# Reshaping a nanobody against an Actinomyces protein

One glutamate stood out on a helix of the target, a conserved domain protein from Actinomyces: the starting nanobody reached it with hydrogen bonds from both CDR1 and CDR2. Around it lay a mostly helical surface of hydrophobic and charged side chains.

Target sequence: MIDPTVLEVLFMGFEGETSAFEAFNAVRKMENLDTNSATIRTREILTQLTALNWINLWLGNPYTRAPEPHPGDPNGTDIVTSERVRSMDDPDGRMLVYDITADGEVIIGEEMGVKRSRTTLSE

Starting nanobody: QVQLVESGGGMVQPGGSLRLSCAASGFRRFRQWMSWVRRAPGKGPEWVSTISAFGSFIDYADSVKGRFTISRDNAKNTLYLQMNSLKPEDTALYYCAKELDPDDPENGYWGQGTQVTVSS

The two are predicted to dock like this:
Amino acid sequence: MIDPTVLEVLFMGFEGETSAFEAFNAVRKMENLDTNSATIRTREILTQLTALNWINLWLGNPYTRAPEPHPGDPNGTDIVTSERVRSMDDPDGRMLVYDITADGEVIIGEEMGVKRSRTTLSE
Amino acid sequence: QVQLVESGGGMVQPGGSLRLSCAASGFRRFRQWMSWVRRAPGKGPEWVSTISAFGSFIDYADSVKGRFTISRDNAKNTLYLQMNSLKPEDTALYYCAKELDPDDPENGYWGQGTQVTVSS
Repeated sequence: MIDPTVLEVLFMGFEGETSAFEAFNAVRKMENLDTNSATIRTREILTQLTALNWINLWLGNPYTRAPEPHPGDPNGTDIVTSERVRSMDDPDGRMLVYDITADGEVIIGEEMGVKRSRTTLSE
Repeated sequence: QVQLVESGGGMVQPGGSLRLSCAASGFRRFRQWMSWVRRAPGKGPEWVSTISAFGSFIDYADSVKGRFTISRDNAKNTLYLQMNSLKPEDTALYYCAKELDPDDPENGYWGQGTQVTVSS
């Protein structure tokens, strides 16, 4: 019974090159929000997922990979700013980026099982 | 190197069907929002359809709604567009795309396109 938008943002962090800006555009489209509302909503989602330990946040550039930054401040409220969420522009060359945790992967597996009766762990 | 390769285009009579595929390679993961975009002769790009990473959000342009179906197979890194009840107006070069910023289409990845021609 997870909010479909929250689940989508979590799933986008499963693998790949996912910035907070990509999550913002997903939220904006899924909930049909204007820029300001989508910014607020996306900050709420990323903060919630971090507090649940379903994602890690970090500051860096997911596209260059060298040097690879460590995860950012574990307290998502400090680095989850409106500017970092709604823009790909990197102040100081650092974007807000997120990755799914093992706990988040368990949630994805449970939600996939709920949606398909034939998946291995739906029961 | 990241590449998106479309296939499945061809010539078809009005009322016919085609299924387009988009194979993604060079991506680490196929966990992105993906779109189909088409370019008709003498026209700019027209958005056709979008599917979310999880597949739970899908949207279509009004001109194709009810006739086209977007889908994805994340295990195969493949995006599909099933096109039914094709019309001459659907004649275009069809691209699959991964957009990083929907307000800046150059900030993303595009395939080379596959031609769909609908004529008698």

All structures were computed, as was every gain, loss or tie in binding; nothing was measured. Numbering runs sequentially along each chain and follows no antibody scheme. Each mutant was built on the current lead, initially the starting nanobody.

## 1. Leu100Phe

With Leu100Phe in place, predicted binding was weaker than for the starting nanobody. In CDR3, leucine had rested against target Glu22 and Met88. The mutant could not be placed reliably, so no contacts explained the loss, and it was dropped.

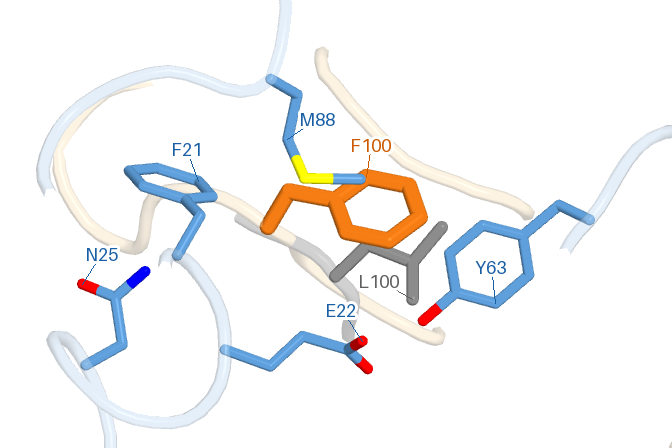
Leu100Phe near target Phe21, Glu22, Asn25, Tyr63 and Met88, with the old side chain gray, the new one orange and target residues blue. The close-ups each come from a single predicted structure, whose polar contacts are dashed; only those that persist from model to model count as bonds in the text.

## 2. Phe57Tyr and Leu100Phe

After Phe57Tyr and Leu100Phe, affinity was expected to decrease. Phe57 in CDR2 had lain against target Lys29 and Met30, and tyrosine added only a hydroxyl. Again no dependable pose emerged, possibly because of the shared Leu100Phe, and the starting nanobody remained the current lead.

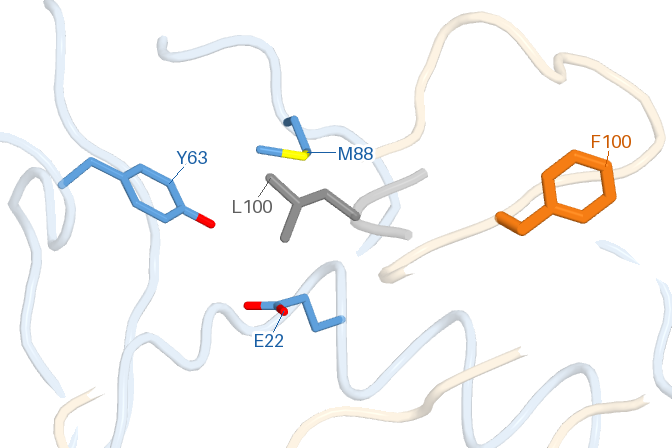
Leu100Phe near target Glu22, Tyr63 and Met88, with the mutant laid onto the earlier design's pose.

## 3. Phe54Leu and Phe57Tyr

The mutant with Phe54Leu and Phe57Tyr was predicted to bind better. In CDR2, Leu54 kept the contacts with target Leu7, Phe11 and Met112 and the backbone hydrogen bond to Glu8, the central glutamate, while trading contact with Lys115 for packing against Glu8. Tyr57 still met target Lys29 and Met30.

At target Glu15, binder Phe27 gained contact and Arg29 exchanged its salt bridge for a backbone hydrogen bond. The smaller leucine may have fitted the hydrophobic patch more easily, but neither replacement was tested alone. Both were carried forward.

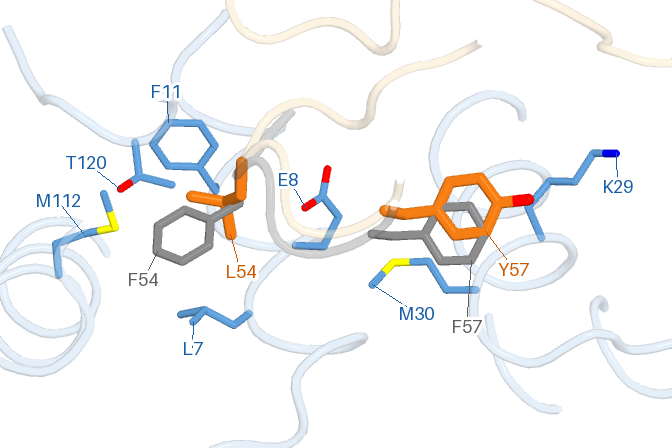
Phe54Leu and Phe57Tyr among target Leu7, Glu8, Phe11, Lys29, Met30 and Met112.

## 4. Arg29Gly, Gln32Gly and Leu100Phe

With Arg29Gly, Gln32Gly and Leu100Phe in place, modelled binding was stronger than for the current lead. In CDR1, Gly29 gave up arginine's contacts with target Phe14 and Glu15, while Gly32 made a backbone hydrogen bond to Glu15 where glutamine had only packed. Phe100 kept leucine's partners, target Glu22, Asn25, Tyr63 and Met88.

Glycine permits unusual backbone angles and may have let CDR1 settle differently, though the credit could not be divided. All three were kept, including the phenylalanine that had fared poorly earlier.

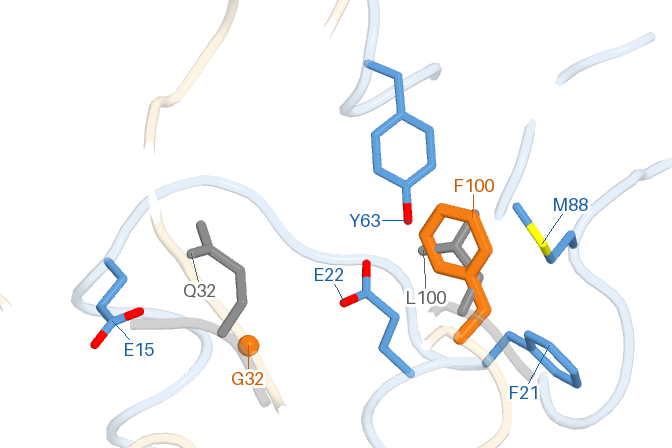
Leu100Phe and Gln32Gly with target Glu15, Phe21, Glu22, Tyr63 and Met88.

## 5. Glu99Leu

Following Glu99Leu, affinity was expected to increase. Neither residue at this CDR3 position touched the target steadily, but binder Asp103 gained contact with target Lys29, and binder Tyr109 with target Tyr63. The benefit was probably indirect, perhaps through loop shape or the removal of a negative charge near a glutamate-rich site. Leu99 joined the current lead.

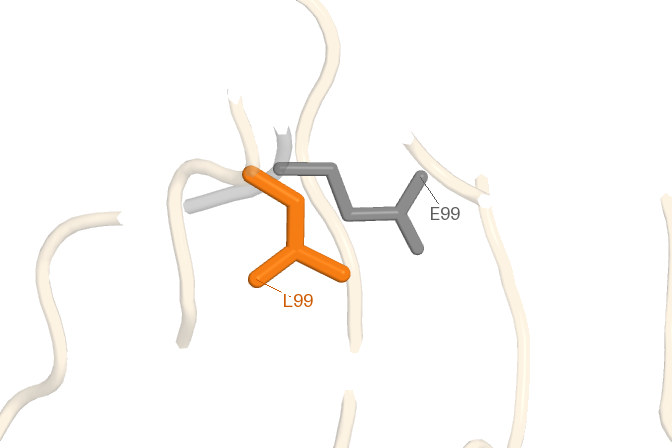
Glu99Leu, with no target residue close enough to be drawn.

## 6. Gly32Gln

The Gly32Gln mutant was computed to bind about as well as the current lead. The restored glutamine packed against target Glu15 without glycine's backbone hydrogen bond, but binder Arg28 and Gly29 supplied such bonds instead. CDR1 apparently had alternative ways to hold this glutamate. Gly32 stayed.

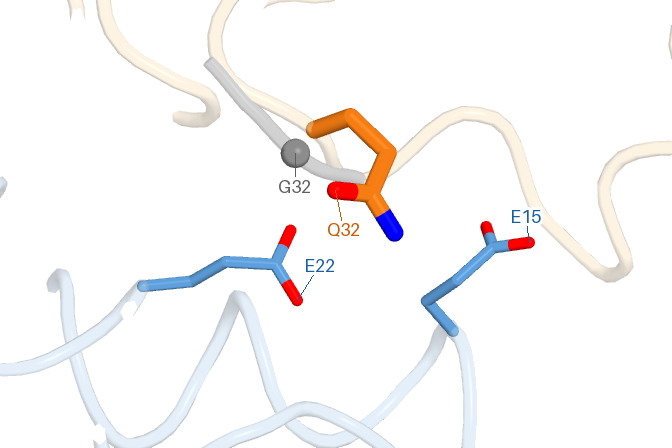
Gly32Gln beside target Glu15 and Glu22.

## 7. Trp33Ile, Phe100Met and Asp101Asn

With Trp33Ile, Phe100Met and Asp101Asn in place, predicted binding was weaker. Trp33 in CDR1 had hydrogen-bonded to target Glu8 and spanned Met12, Ala26, Lys29 and Met30; isoleucine reached only Ala26. In CDR3, Met100 lost target Tyr63, and neutral Asn101 made a hydrogen bond to target Arg28 in place of a salt bridge.

Losing the broad indole ring seemed the likeliest cause, although the lost charge may also have mattered. None of these was kept.

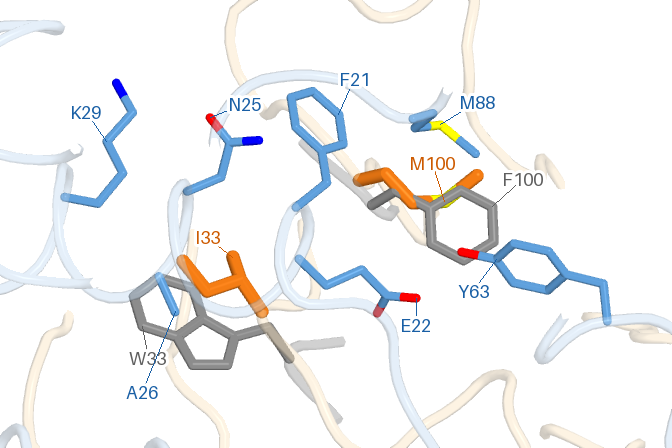
Phe100Met and Trp33Ile with target Phe21, Glu22, Ala26, Lys29, Tyr63 and Met88.

## 8. Phe100Asn and Pro105Ile

Given Phe100Asn and Pro105Ile, affinity was expected to rise. Asn100 lost target Tyr63 but retained Phe21, Glu22, Met88 and the backbone hydrogen bond to Asn25. Position 105, also in CDR3, made no lasting target contact before or after. The contacts did not explain the gain, though removing proline may have relaxed the loop. Both replacements entered the current lead.

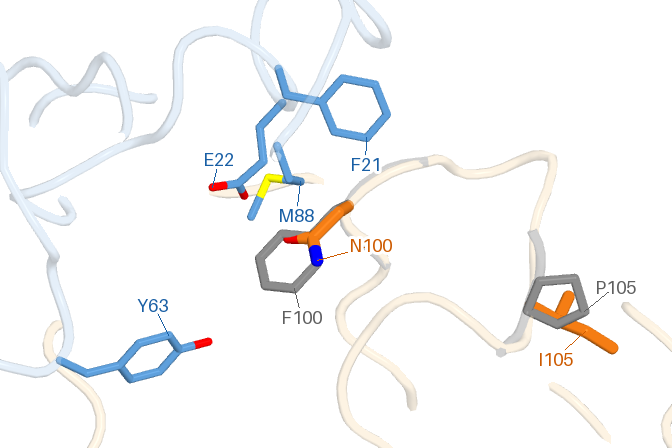
Phe100Asn and Pro105Ile, shown with target Phe21, Glu22, Tyr63 and Met88.

## 9. Asn100Tyr

The Asn100Tyr mutant was predicted to bind about as well as the current lead. Tyrosine met the same target residues, Phe21, Glu22 and Met88, and preserved the backbone bond to Asn25. Its ring brought no evident advantage, so Asn100 remained.

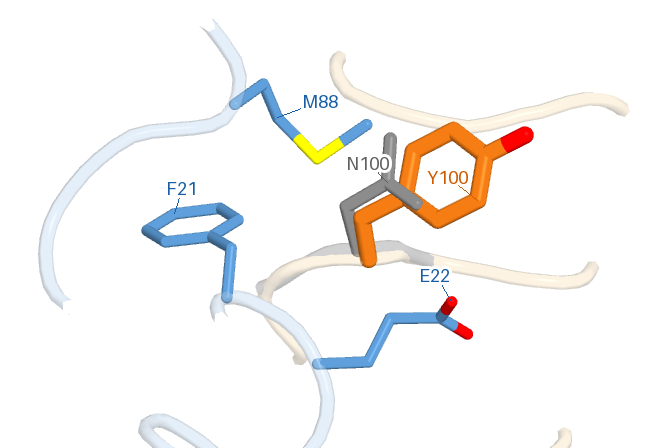
Asn100Tyr beside target Phe21, Glu22 and Met88.

## 10. Asn100Leu

With Asn100Leu in place, modelled binding was about the same. Leucine reproduced asparagine's contacts, while binder Arg28 slipped away from target Glu15. Polar, aromatic and aliphatic residues had now performed alike at position 100, consistent with a backbone hydrogen bond that each could supply. The current lead stood.

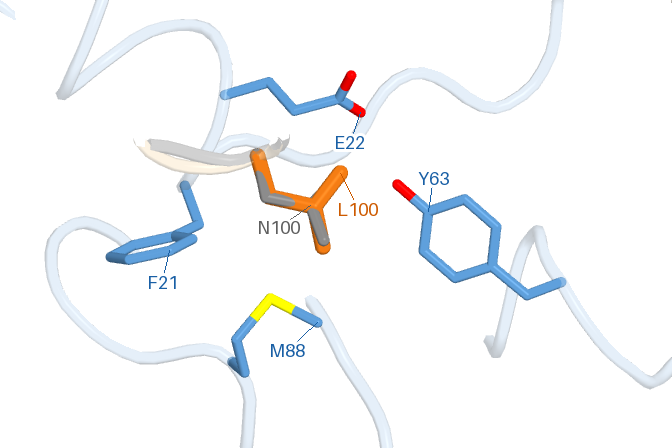
Asn100Leu beside target Phe21, Glu22, Tyr63 and Met88.

## 11. Gly29Arg, Arg31His and Asn100Leu

After Gly29Arg, Arg31His and Asn100Leu, affinity was expected to stay put. In CDR1, Arg29 leaned on target Glu15. His31 also touched Glu15, but left target Phe11 and Phe14 for Gly16 and a hydrogen bond to the Glu17 backbone. Leu100 added target Tyr63, while binder Lys98 lost its salt bridge to Glu15. Gains and losses seemed to cancel, and the mutant was set aside.

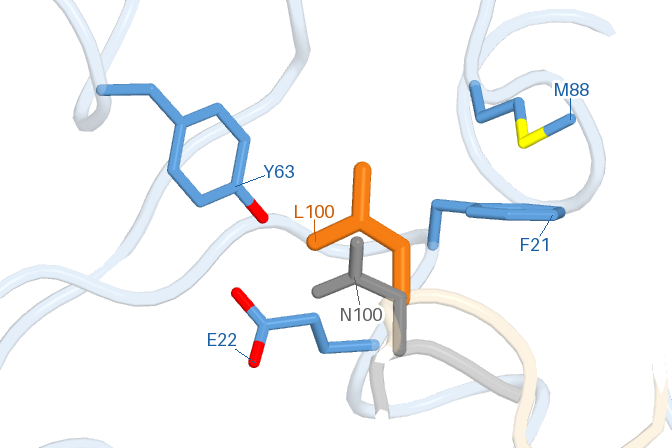
Asn100Leu in this mutant, with target Phe21, Glu22, Tyr63 and Met88.

## 12. Ser52Thr and Leu54Gln

The mutant with Ser52Thr and Leu54Gln was predicted to bind far worse. Ser52 had only grazed target Glu8, whereas Leu54 had covered Leu7, Phe11 and Met112. A polar amide may have suited that hydrophobic patch poorly, or threonine's extra methyl may have crowded CDR2. No trustworthy pose was available to distinguish these ideas, and both replacements were discarded.

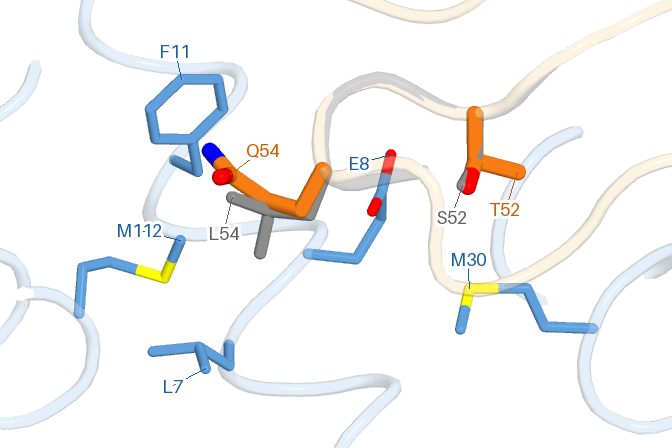
Leu54Gln and Ser52Thr, laid onto the earlier design's pose, near target Leu7, Glu8, Phe11, Met30 and Met112.

## 13. Ala53Lys and Tyr57Gln

With Ala53Lys and Tyr57Gln in place, computed binding was far weaker. Ala53 had sat against target Phe11 with its backbone bonded to Glu8, where a long, charged lysine might not fit. Glutamine also removed the ring that had rested on target Lys29 and Met30. The mutant's placement was uncertain, leaving both explanations tentative, and the current lead was unchanged.

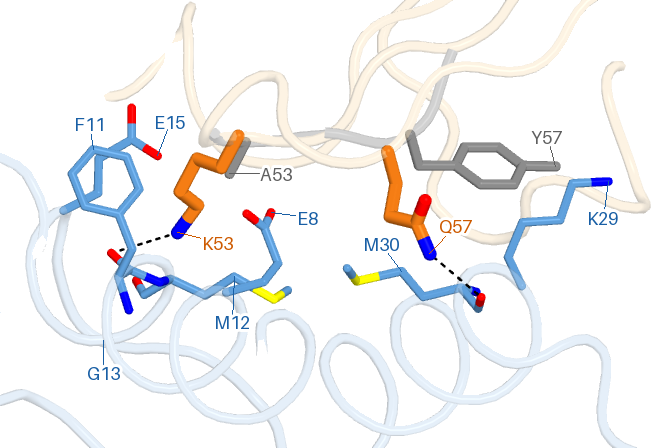
Ala53Lys and Tyr57Gln with target Glu8, Phe11, Met12, Glu15, Lys29 and Met30.

## 14. Arg28Ser, Arg31Pro and Tyr57Phe

Following Arg28Ser, Arg31Pro and Tyr57Phe, affinity was expected to hold steady. Binder Ser28 hydrogen-bonded to the backbone of target Glu15, replacing arginine's packing. Pro31 lost target Phe11 and Phe14 and only brushed Glu15, while Phe57 kept tyrosine's contacts. The two arginines and the hydroxyl appeared dispensable, at least together, but the mutant was not adopted.

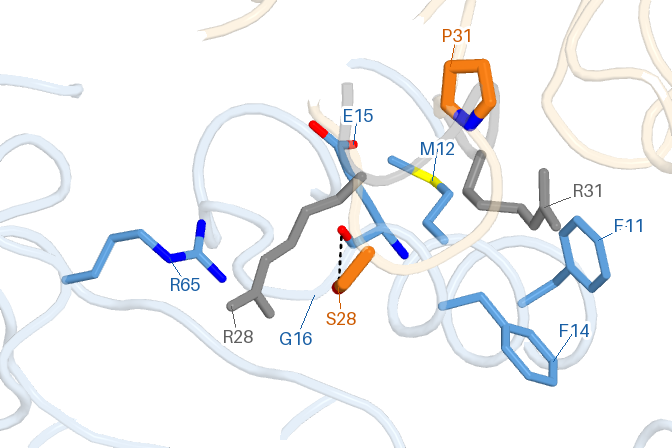
Arg28Ser and Arg31Pro near target Phe11, Met12, Phe14, Glu15 and Gly16.

## 15. Tyr57Trp, Asn100Arg and Asp101Ala

The mutant with Tyr57Trp, Asn100Arg and Asp101Ala was predicted to bind worse. Trp57 kept its packing and added a hydrogen bond to the backbone of target Lys29. However, Arg100 retained only target Met88, losing the backbone bond to Asn25, and Ala101 lost target Phe21 and the salt bridge to target Arg28. These CDR3 losses plausibly outweighed the new bond, and the mutant was dropped.

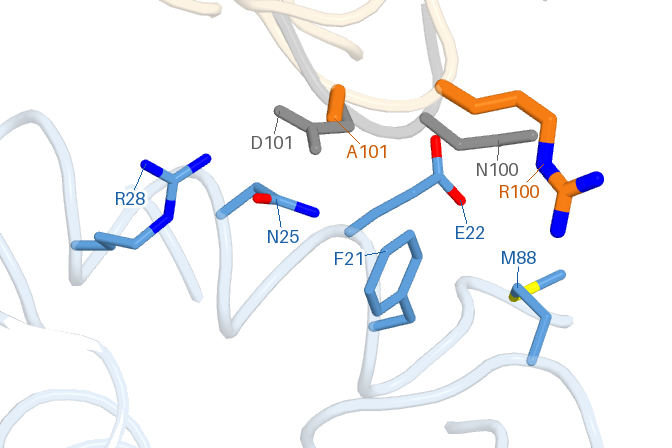
Asn100Arg and Asp101Ala with target Phe21, Glu22, Asn25, Arg28 and Met88.

## The final design and what the target favored

The best design was mutant 8, predicted to bind far better than the start, with a confidently modelled interface. It carried Arg29Gly, Gln32Gly, Phe54Leu, Phe57Tyr, Glu99Leu, Leu100Asn and Pro105Ile.

Final sequence: QVQLVESGGGMVQPGGSLRLSCAASGFRGFRGWMSWVRRAPGKGPEWVSTISALGSYIDYADSVKGRFTISRDNAKNTLYLQMNSLKPEDTALYYCAKLNDPDDIENGYWGQGTQVTVSS

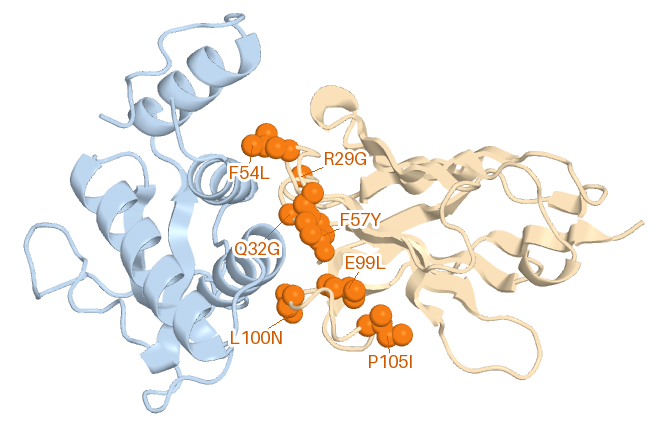
The final complex, with the target pale blue, the binder pale orange and side chains that differ from the start as orange spheres.

The predictions favored a binder that surrounded target Glu8 and its hydrophobic neighbors with tryptophan at 33, a small residue at 53, leucine at 54 and an aromatic ring at 57. Complementary charges completed the interface: binder Lys98 faced target Glu15 and Glu22, Asp101 faced target Arg28, and Asp103 reached both Arg28 and Lys29. Leucine was preferred to glutamate at 99 despite making no steady contact.

Binder position 100 accepted asparagine, leucine or tyrosine with its backbone bonded to target Asn25, and CDR1 positions 28, 29, 31 and 32 tolerated variety. The warnings came mostly from combined replacements: the predictions disfavored shrinking Trp33, putting long polar or charged side chains at CDR2's hydrophobic contacts, and neutralizing Asp101 or placing arginine beside it.